Editing a minibinder against a BsuPI domain protein

The target is an intracellular proteinase inhibitor BsuPI domain-containing protein from Verrucomicrobiota. The binder is a 68-residue miniprotein with a helix and three strands.

Target sequence: MRASVSHMKAIPIITAMFAFLCCAPGAELPGWEGLITHTNSERELRATPTITAQRTNEARIYLRVENRTGIDIEYHGYSKDTPQIFIKEKRDGKWVATSWDWCGTGMQRHVLKNQKTTTFEIHVTKSPIQFFTIFRNAKDPKEFSLVKLYERDGG

Starting binder: SEEEKEELRKEARKILEEKIKEAEKRIGAKIKILKIEASPVGKKNVLFDLEYEVKGEKDTELVLIEVQ

Predicted complex (target, then binder):
Amino acid sequence: MRASVSHMKAIPIITAMFAFLCCAPGAELPGWEGLITHTNSERELRATPTITAQRTNEARIYLRVENRTGIDIEYHGYSKDTPQIFIKEKRDGKWVATSWDWCGTGMQRHVLKNQKTTTFEIHVTKSPIQFFTIFRNAKDPKEFSLVKLYERDGG
Amino acid sequence: SEEEKEELRKEARKILEEKIKEAEKRIGAKIKILKIEASPVGKKNVLFDLEYEVKGEKDTELVLIEVQ
């Protein structure tokens, strides 16, 4: 579902005025300070979904994800099968977080209910590589874990 | 320590601001931040849970920032 940028071409002068007011020299952009809530507590899940690689090749990894945790699990993704992935690559012998091209659209929250199973599809273009995602307690999202989904360390 | 946590928050927020600006350039549109929840993950990471709006459509995104 793409919105066309052409819908905005009719009001360039007014848009430019508001953009200048919002980004005026010497004024800070409207800050995020009032929009950020910080937590000082790390509360990890007591259990995370069981992850089993089912079929893989050099370009694709299919993971069986079984929720036997006793709670409903929330995660972000483009679809139930394409979760948001955080990537580490090996550089100078260390696993280092890397940037992916963020599309900035289309991520939604999905729920894997307790006792249900889903399949994740991950597209792999590099090695060595690690993939992670965030699983949350769907009823208490401040309880979450960063979970390694897959690792390929051999060349 | 509380001082280490505060430095982590400050540096991670700076990186988040840069990533948002980069994303705006890639998509050719402003990203209006509606809400941010920030949580530490281990000693070097902060997870930002963003609620945002682009061209009238509300979305969500996680940004995991590792501070060097």
């Amino acid at each position: 579902m793409r919105a066309s940028v052409s819908h905005m071409k009719a009001i360039p002068i007014i848009t430019a005025m508001f953009a200048f007011l919002c980004c005026a020299p010497g004024a800070e952009l409207p800050g995020w300070e009032g929009l950020i809530t910080h937590t000082n507590s790390e509360r990890e899940l007591r259990a995370t979904p069981t992850i089993t690689a089912q079929r893989t090749n050099e370009a694709r990894i299919y993971l069986r994800v079984e929720n036997r945790t006793g709670i409903d699990i929330e995660y972000h993704g483009y679809s139930k099968d394409t979760p948001q992935i955080f990537i580490k690559e090996k550089r100078d012998g260390k696993w280092v977080a890397t940037s992916w091209d963020w599309c900035g659209t289309g991520m939604q929250r999905h729920v894997l209910k307790n006792q249900k199973t889903t399949t994740f599809e991950i597209h792999v273009t590099k090695s060595p590589i690690q993939f992670f995602t965030i699983f949350r307690n769907a009823k208490d999202p401040k309880e979450f874990s960063l979970v390694k989904l897959y690792e390929r360390d051999g060349g | 320590s509380e001082e280490e946590k505060e430095e982590l928050r400050k540096e991670a927020r700076k990186i988040l601001e840069e990533k948002i600006k980069e994303a705006e350039k890639r998509i050719g549109a402003k990203i209006k931040i509606l809400k941010i929840e920030a949580s530490p993950v281990g000693k070097k990471n902060v997870l930002f849970d963003l609620e945002y709006e682009v061209k009238g459509e509300k979305d969500t995104e996680l940004v995991l920032i590792e501070v060097q």

The target's site includes a strand edge around Thr37, a largely hydrophobic patch (Phe86, Ile134, Phe144, Leu146), the charged Arg109 and Arg136, helical Trp32, and a loop carrying Trp100 and Trp102. Nothing here is measured: all structures and outcomes are computed.

Each design is compared with the working design, the best so far. Edited residues belong to the binder, and the partners they touch belong to the target.

Design 1. Ile33, in the first strand, packs against target Trp32 and Leu35, while Glu37 grazes Thr37. Is I33W + E37Q predicted to bind more strongly? Prediction: no, it appears to bind more weakly. Trp33 touches target Trp32 and Trp102 but not Leu35, and Gln37 stays peripheral. Binder Glu61 loses its hydrogen bond to target Trp102, so the bulky ring may be disturbing that loop.

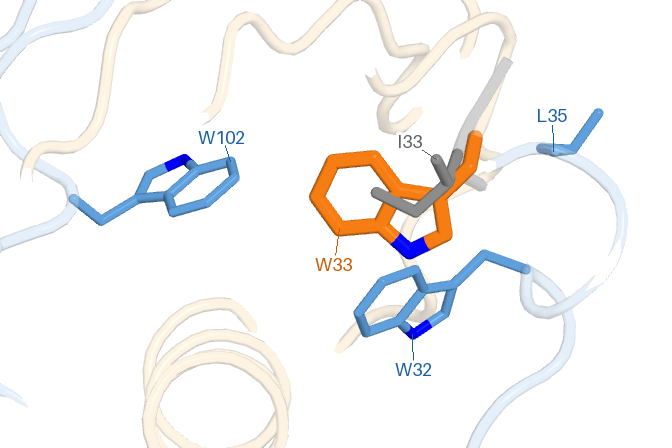
I33W near target Trp32, Leu35 and Trp102, with the overlaid old side chain gray, the new one orange and target residues blue. These views use one predicted model apiece and draw its polar contacts as dashes; the discussion ignores those that don't recur across predictions.

Design 2. Consider I36M + L64V. Ile36 pairs its backbone with the target's strand edge and packs on target Trp32 and Ile36; third-strand Leu64 rests on Phe86 and Leu146. Is predicted binding raised, lowered or preserved? Prediction: sharply lowered. No reliable complex emerges. Methionine may support the strand less well than branched isoleucine, and valine may fall short of the hydrophobic patch.

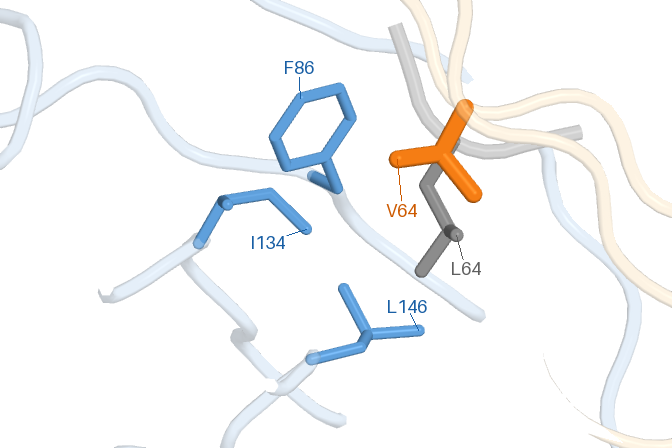
L64V with target Phe86, Ile134 and Leu146.

Design 3. Ala38 makes backbone hydrogen bonds with target Thr37 and Thr39 and touches His38. Third-strand Leu62 lies against His76, Phe86 and Ile134, its backbone bonded to Gln84. What does A38N + L62R do to modelled binding? Prediction: it becomes much weaker. The binder's placement is uncertain. Putting a charge into a largely nonpolar pocket is a plausible cost, though Asn38 could also upset the strand pairing.

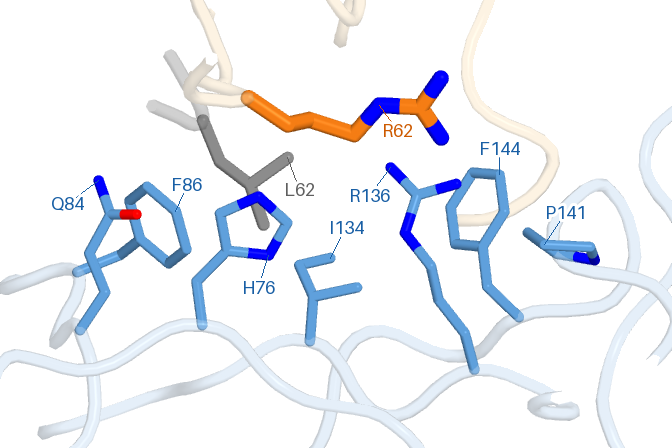
L62R overlaid on the earlier pose, near target His76, Phe86 and Ile134.

Design 4. In the first strand, Ser39 hydrogen-bonds to target Thr39 and touches Phe144, while Pro40 only brushes the target. True or false: S39Q + P40K is expected to bind about as well as the working design. Prediction: false; it binds far worse. With no dependable pose, one can only infer that glutamine crowds the serine's space or that losing proline loosens the strand's end.

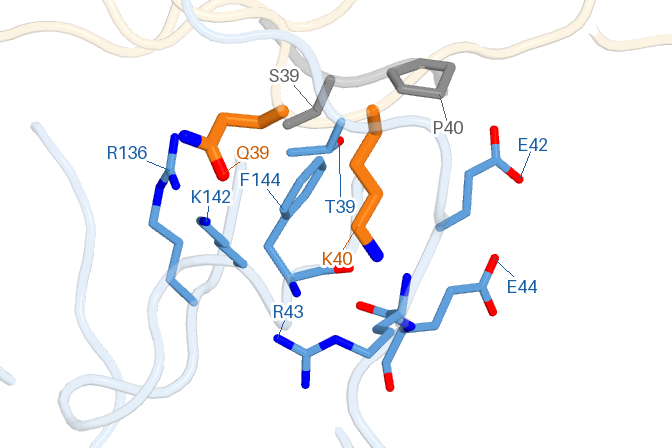
S39Q + P40K overlaid on the earlier pose, near target Thr39, Glu42 and Phe144.

Design 5. Helical Ile20 touches target Trp32 and Trp102. In the third strand, Glu61 packs on and hydrogen-bonds to Trp102, and Glu66 touches Ala97. Is I20L + E61D + E66K predicted to bind more tightly? Prediction: no, far more weakly. The model finds no convincing arrangement. Aspartate may be too short to reach the tryptophan loop, but the helix edit and the charge reversal are also candidates.

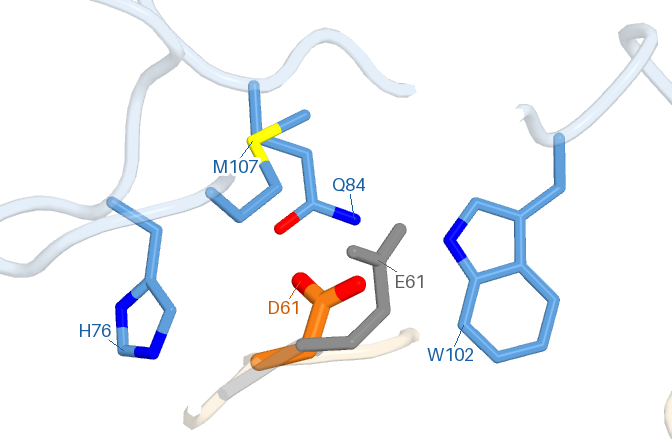
E61D overlaid on the earlier pose, near target Gln84, Trp102 and Met107.

Design 6. Consider I36M + L62Y, which alters the strand-pairing Ile36 and the Leu62 nestled among target His76, Phe86 and Ile134. Does computed binding rise, fall or hold? Prediction: it falls steeply. The docking is unreliable. Tyrosine may be too large for the pocket, although I36M, shared with design 2, could account for both results.

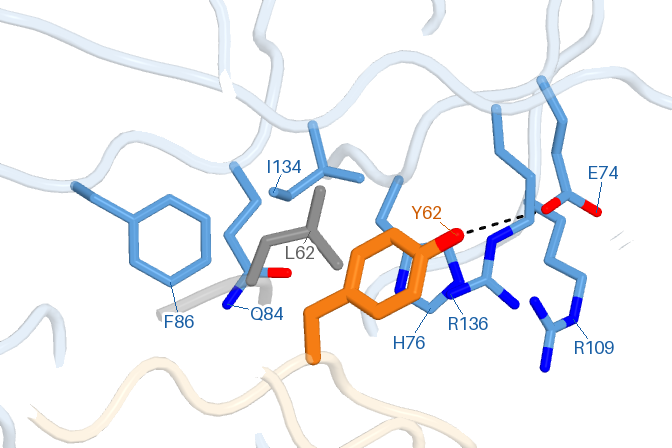
L62Y with target His76, Gln84, Phe86 and Ile134.

Design 7. Helical Lys19 skims target Ser99 and Trp102, and Leu64 covers Phe86 and Leu146. What consequence does K19A + L64A have for predicted binding? Prediction: it becomes much weaker. No trustworthy pose remains. Since Lys19 contributes little contact, the likelier cause is shortening Leu64, which would leave the hydrophobic patch uncovered.

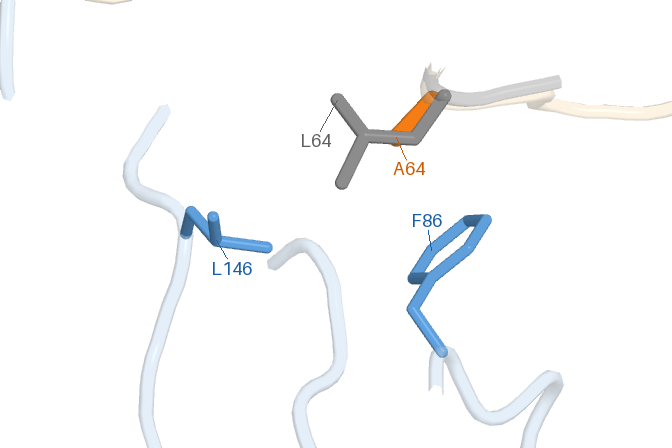
L64A overlaid on the earlier pose, facing target Phe86 and Leu146.

Design 8. Ser39 contacts target Thr39 and Phe144, and the backbone of loop residue Gly42 hydrogen-bonds to Glu42. True or false: S39E + G42N leaves modelled binding about equal. Prediction: false; binding is far worse. The complex is poorly defined. Glutamate would bring a longer, negative side chain near target Glu42, and the loop may need glycine's flexibility.

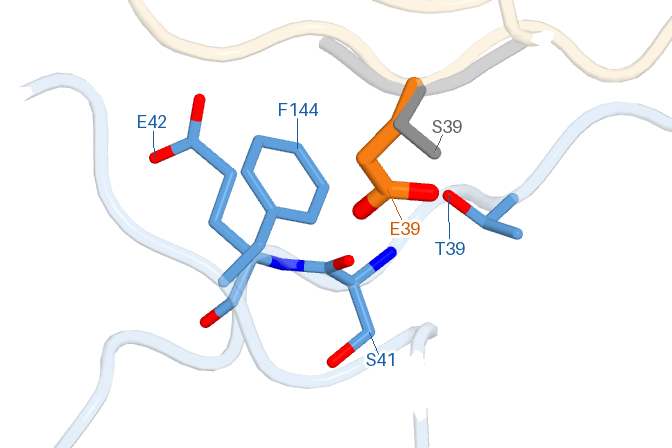
S39E overlaid on the earlier pose, near target Thr39, Glu42 and Phe144.

Design 9. Helical Arg9 lies on target His38, second-strand Tyr52 touches Trp102 and bonds to the Gly104 backbone, and Leu62 fills its pocket beside Phe86. Is R9A + Y52W + L62F predicted to bind more strongly? Prediction: no, much more weakly. The binder finds no settled position. Alanine gives up reach, tryptophan lacks tyrosine's hydroxyl, and phenylalanine may overfill the pocket; their effects cannot be separated.

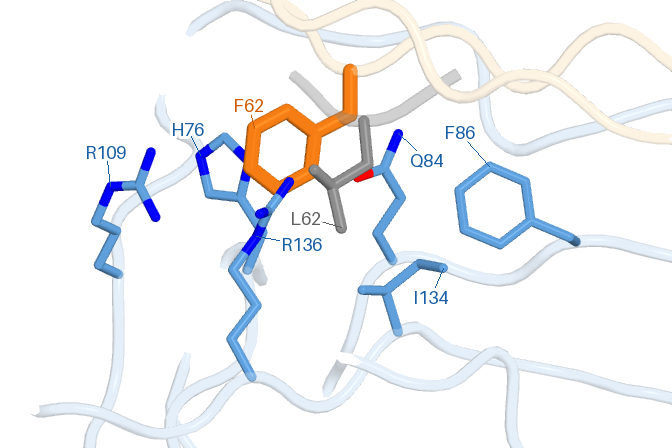
L62F with target His76, Phe86 and Ile134.

Design 10. Consider E17K + E51D. Helical Glu17 rests on target Trp32, and second-strand Glu51 forms a salt bridge with Arg109. Is predicted binding raised, lowered or preserved? Prediction: raised, and this becomes the working design. Both contacts persist. Binder Asp59 gains a hydrogen bond to the target's Gly106 backbone, while the binder's first strand loses contacts with target Leu35. These exchanges do not clearly explain the gain, though lysine may suit nearby target Glu33 better than glutamate does.

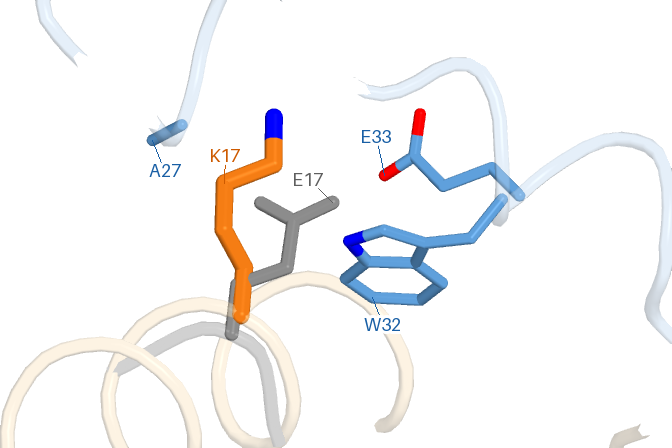
E17K with target Trp32 and Glu33.

Design 11. Asp51 pairs with target Arg109, and third-strand Asp59 hydrogen-bonds to the backbone of Gly106 and Met107. What does D51P + D59G do to computed binding? Prediction: it becomes much weaker. Neither new residue keeps a steady hold on the target. The loss probably reflects the two missing carboxylates, and proline and glycine may also destabilize the binder's strands.

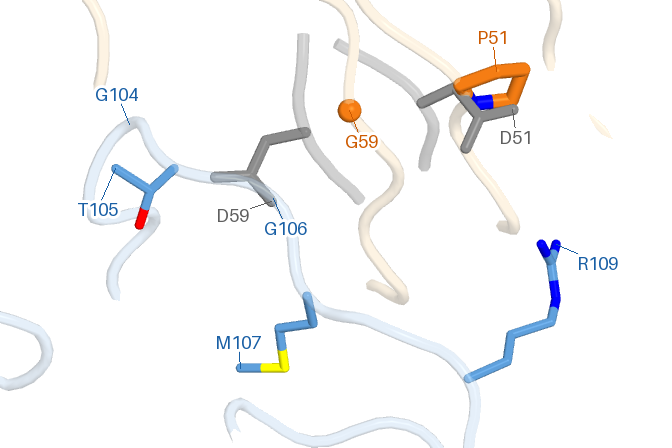
D51P + D59G with target Gly106, Met107 and Arg109.

Design 12. In the working design, Arg9 touches target His38 and bonds to Asn40, while Glu61 bonds to Gln84 and Trp100. True or false: R9Y + E61R is expected to bind about equally well. Prediction: false; it binds better and becomes the working design. Tyr9 keeps the His38 contact and hydrogen-bonds to the target's Thr39 backbone. Arg61 bonds to target Tyr78 and packs on Trp102, which binder Val63 now touches too. Flat side chains lying against target rings plausibly help at either position.

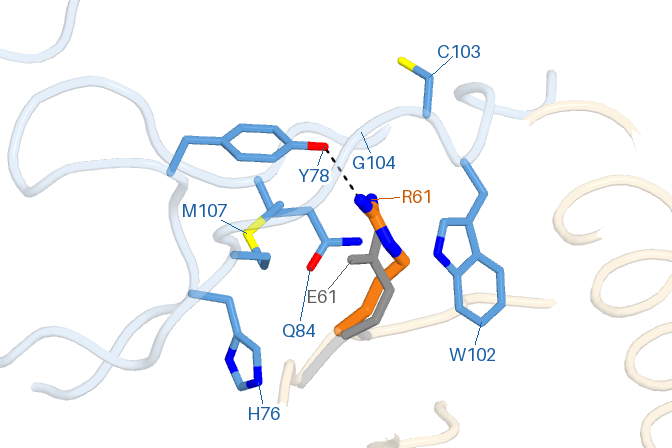
E61R with target Tyr78, Gln84 and Trp102.

Design 13. Helical Ala23 touches target Trp102, and Leu64 lies on Phe86 and Leu146. Is A23M + L64M predicted to bind more strongly? Prediction: no, it appears comparable, so the working design stays. Both methionines keep the same partners, while hydrogen bonds come and go elsewhere. Unlike valine or alanine, methionine at position 64 is presumably long enough to cover the patch.

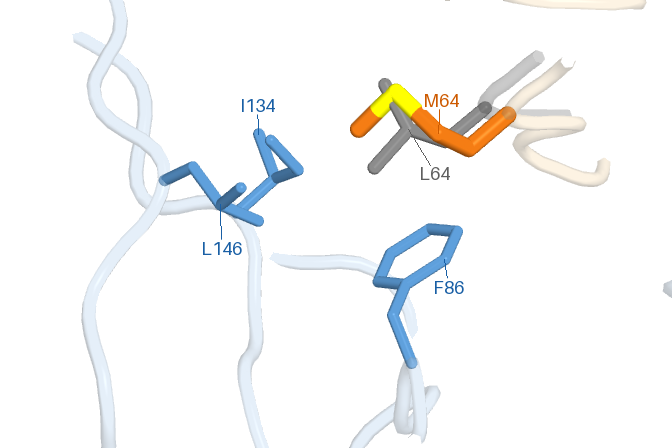
L64M with target Phe86, Ile134 and Leu146.

Design 14. Consider I33V + G42T + L62W. Ile33 touches target Trp32, Gly42 bonds to Glu42, and Leu62 sits among His76, Phe86 and Ile134. Does modelled binding rise, fall or hold? Prediction: it falls sharply. Val33 keeps its contact, but Thr42 has no stable partner. Trp62 loses target Phe86 and reaches toward Tyr75 and Arg136, suggesting that a large ring cannot sit where leucine does.

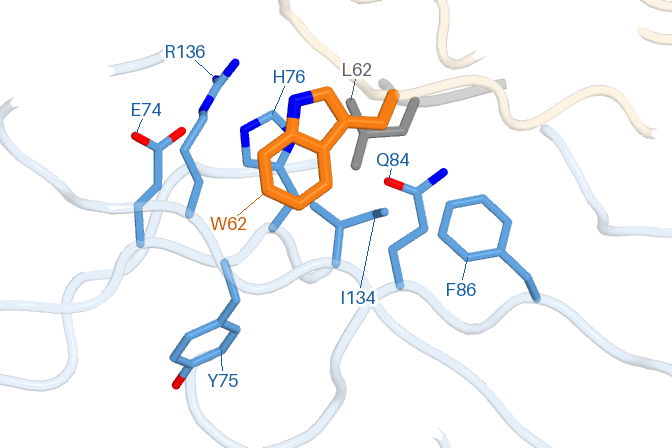
L62W with target Tyr75, His76, Phe86, Ile134 and Arg136.

Design 15. Ala23 and third-strand Val63 touch target Trp102. Thr60 packs on His76, Gln108 and Arg109, hydrogen-bonding to His76, Arg109 and the Met107 backbone. What consequence does A23M + T60V + V63I have for predicted binding? Prediction: it becomes stronger, giving a new working design. Met23 spans target Trp100 and Trp102, Ile63 meets Trp100, and binder Arg26 and Ile27 pack on Trp102. Val60 gives up the hydrogen bonds but keeps its packing and adds Met107. Nonpolar enclosure of the loop probably helps, though A23M brings no net gain in design 13.

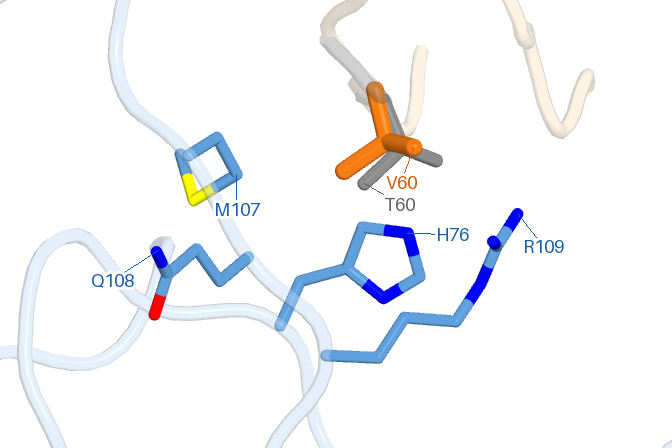
T60V with target His76, Met107, Gln108 and Arg109.

Design 16. Helical Glu22 packs on and hydrogen-bonds to target Trp100, while first-strand Leu34 grazes Leu35. True or false: E22F + L34Q and the working design have similar predicted binding. Prediction: true, and the edits are not kept. Phe22 still touches target Trp100, and Gln34 stays marginal. Ring contact may offset the lost hydrogen bond.

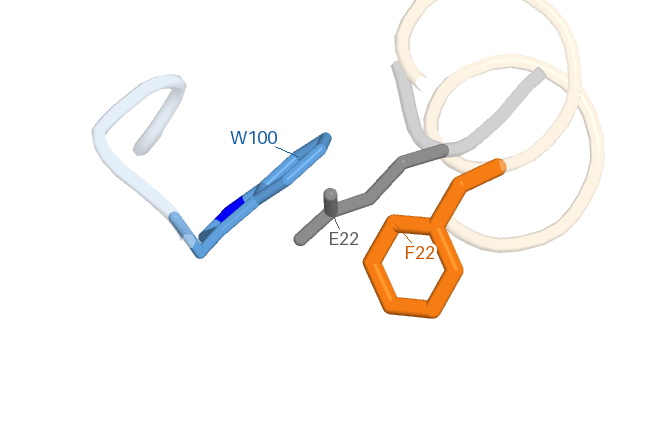
E22F with target Trp100.

Design 17. Glu22 contacts target Trp100, and Ile27, late in the helix, touches Trp102 and Thr105. Is E22I + I27L predicted to bind more tightly? Prediction: no, it appears comparable and is set aside. Ile22 stays on target Trp100, but Leu27 has no lasting contact. Binder Ile31 and Tyr52 engage target Trp102 instead, suggesting that this loop can be held in several ways.

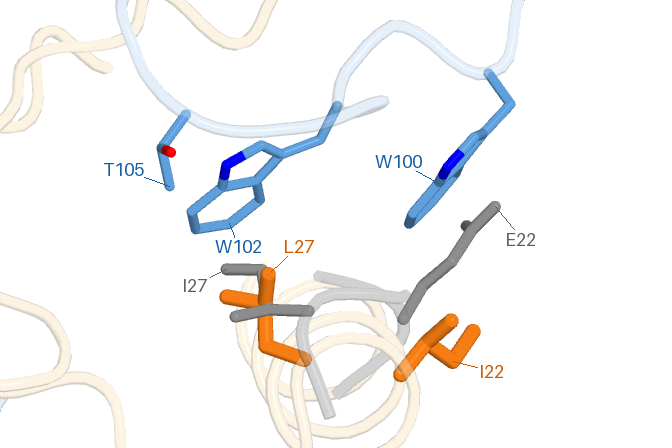
E22I + I27L with target Trp100, Trp102 and Thr105.

Design 18. Consider L16T + I63T. Helical Leu16 packs against target Trp32, and Ile63 against Trp100. Is computed binding raised, lowered or preserved? Prediction: greatly lowered. No credible complex forms. Small, polar threonines probably cover the tryptophans poorly and may also weaken the binder's own core.

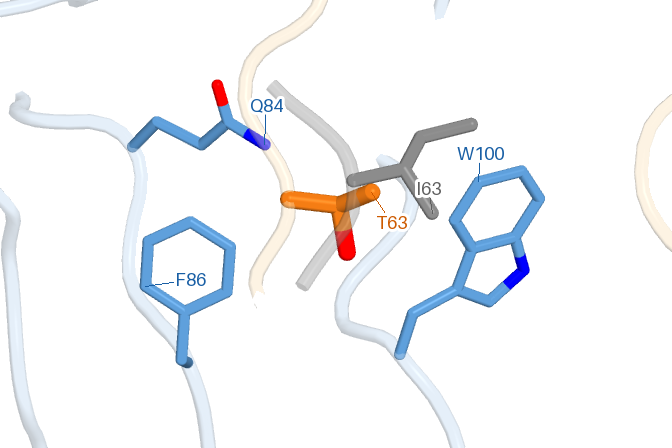
I63T overlaid on the earlier pose, near target Phe86 and Trp100.

Design 19. Ala38 pairs with target Thr37 and Thr39, and Pro40 brushes the surface. Arg61 packs on Trp100 and Trp102 and bonds to Tyr78 and the Gly104 backbone. What does A38T + P40Y + R61K do to predicted binding? Prediction: it becomes much weaker. The binder shifts. Thr38 loses target Thr39 and His38, and Tyr40 adds little. Lys61 keeps target Tyr78 and Trp102 but loses Trp100 and Gly104. Crowding at the strand edge and loss of arginine's broad tip may both contribute.

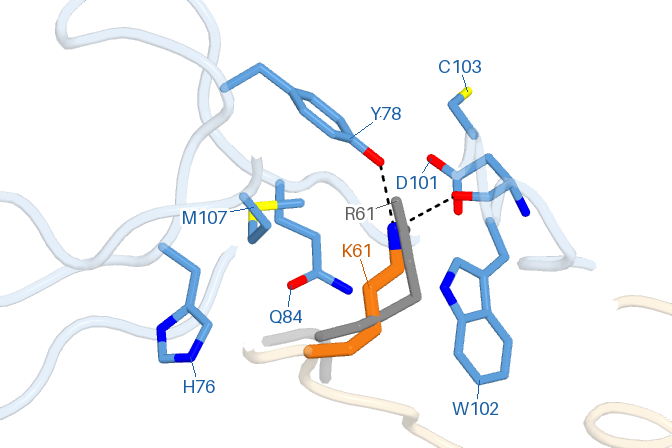
R61K with target Tyr78, Trp102 and Met107.

The best overall is design 15, carrying R9Y + E17K + A23M + E51D + T60V + E61R + V63I. It is predicted to bind far better than the start, with a confidently modelled interface in which binder Lys17 forms a salt bridge with target Glu33.

Final binder: SEEEKEELYKEARKILKEKIKEMEKRIGAKIKILKIEASPVGKKNVLFDLDYEVKGEKDVRLILIEVQ

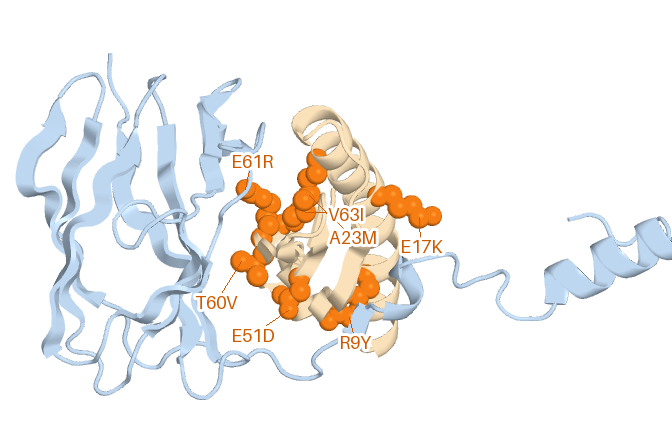
The final complex, with the target pale blue, the binder pale orange and side chains that differ from the start as orange spheres.

What does this target want from a binder? Because the edits come in groups, each preference is an inference. The predictions favor a strand paired with target Thr37 and Thr39, keeping binder Ile36, small residues at 38 and 39, and Pro40 and Gly42 beyond them. Over the hydrophobic patch they favor binder Val41, Leu47, Leu62 and leucine or methionine at 64. Binder Leu16 and Ile20 cover target Trp32, while Met23, Arg61 and Ile63 hold the tryptophan loop.

Around this core, the predictions favor binder Asp49 and Asp51 facing the target's arginines, Asp59 and Val60 against the stretch from Gly106 to Arg109, Tyr9 on His38, and Lys17 near Glu33. Binder positions 22, 27 and 34 appear tolerant. The changes to avoid are aromatic or charged residues at 62, shorter side chains at 64, larger ones at 38, 39 and 42, threonines at 16 and 63, and loss of the acids at 51 and 59.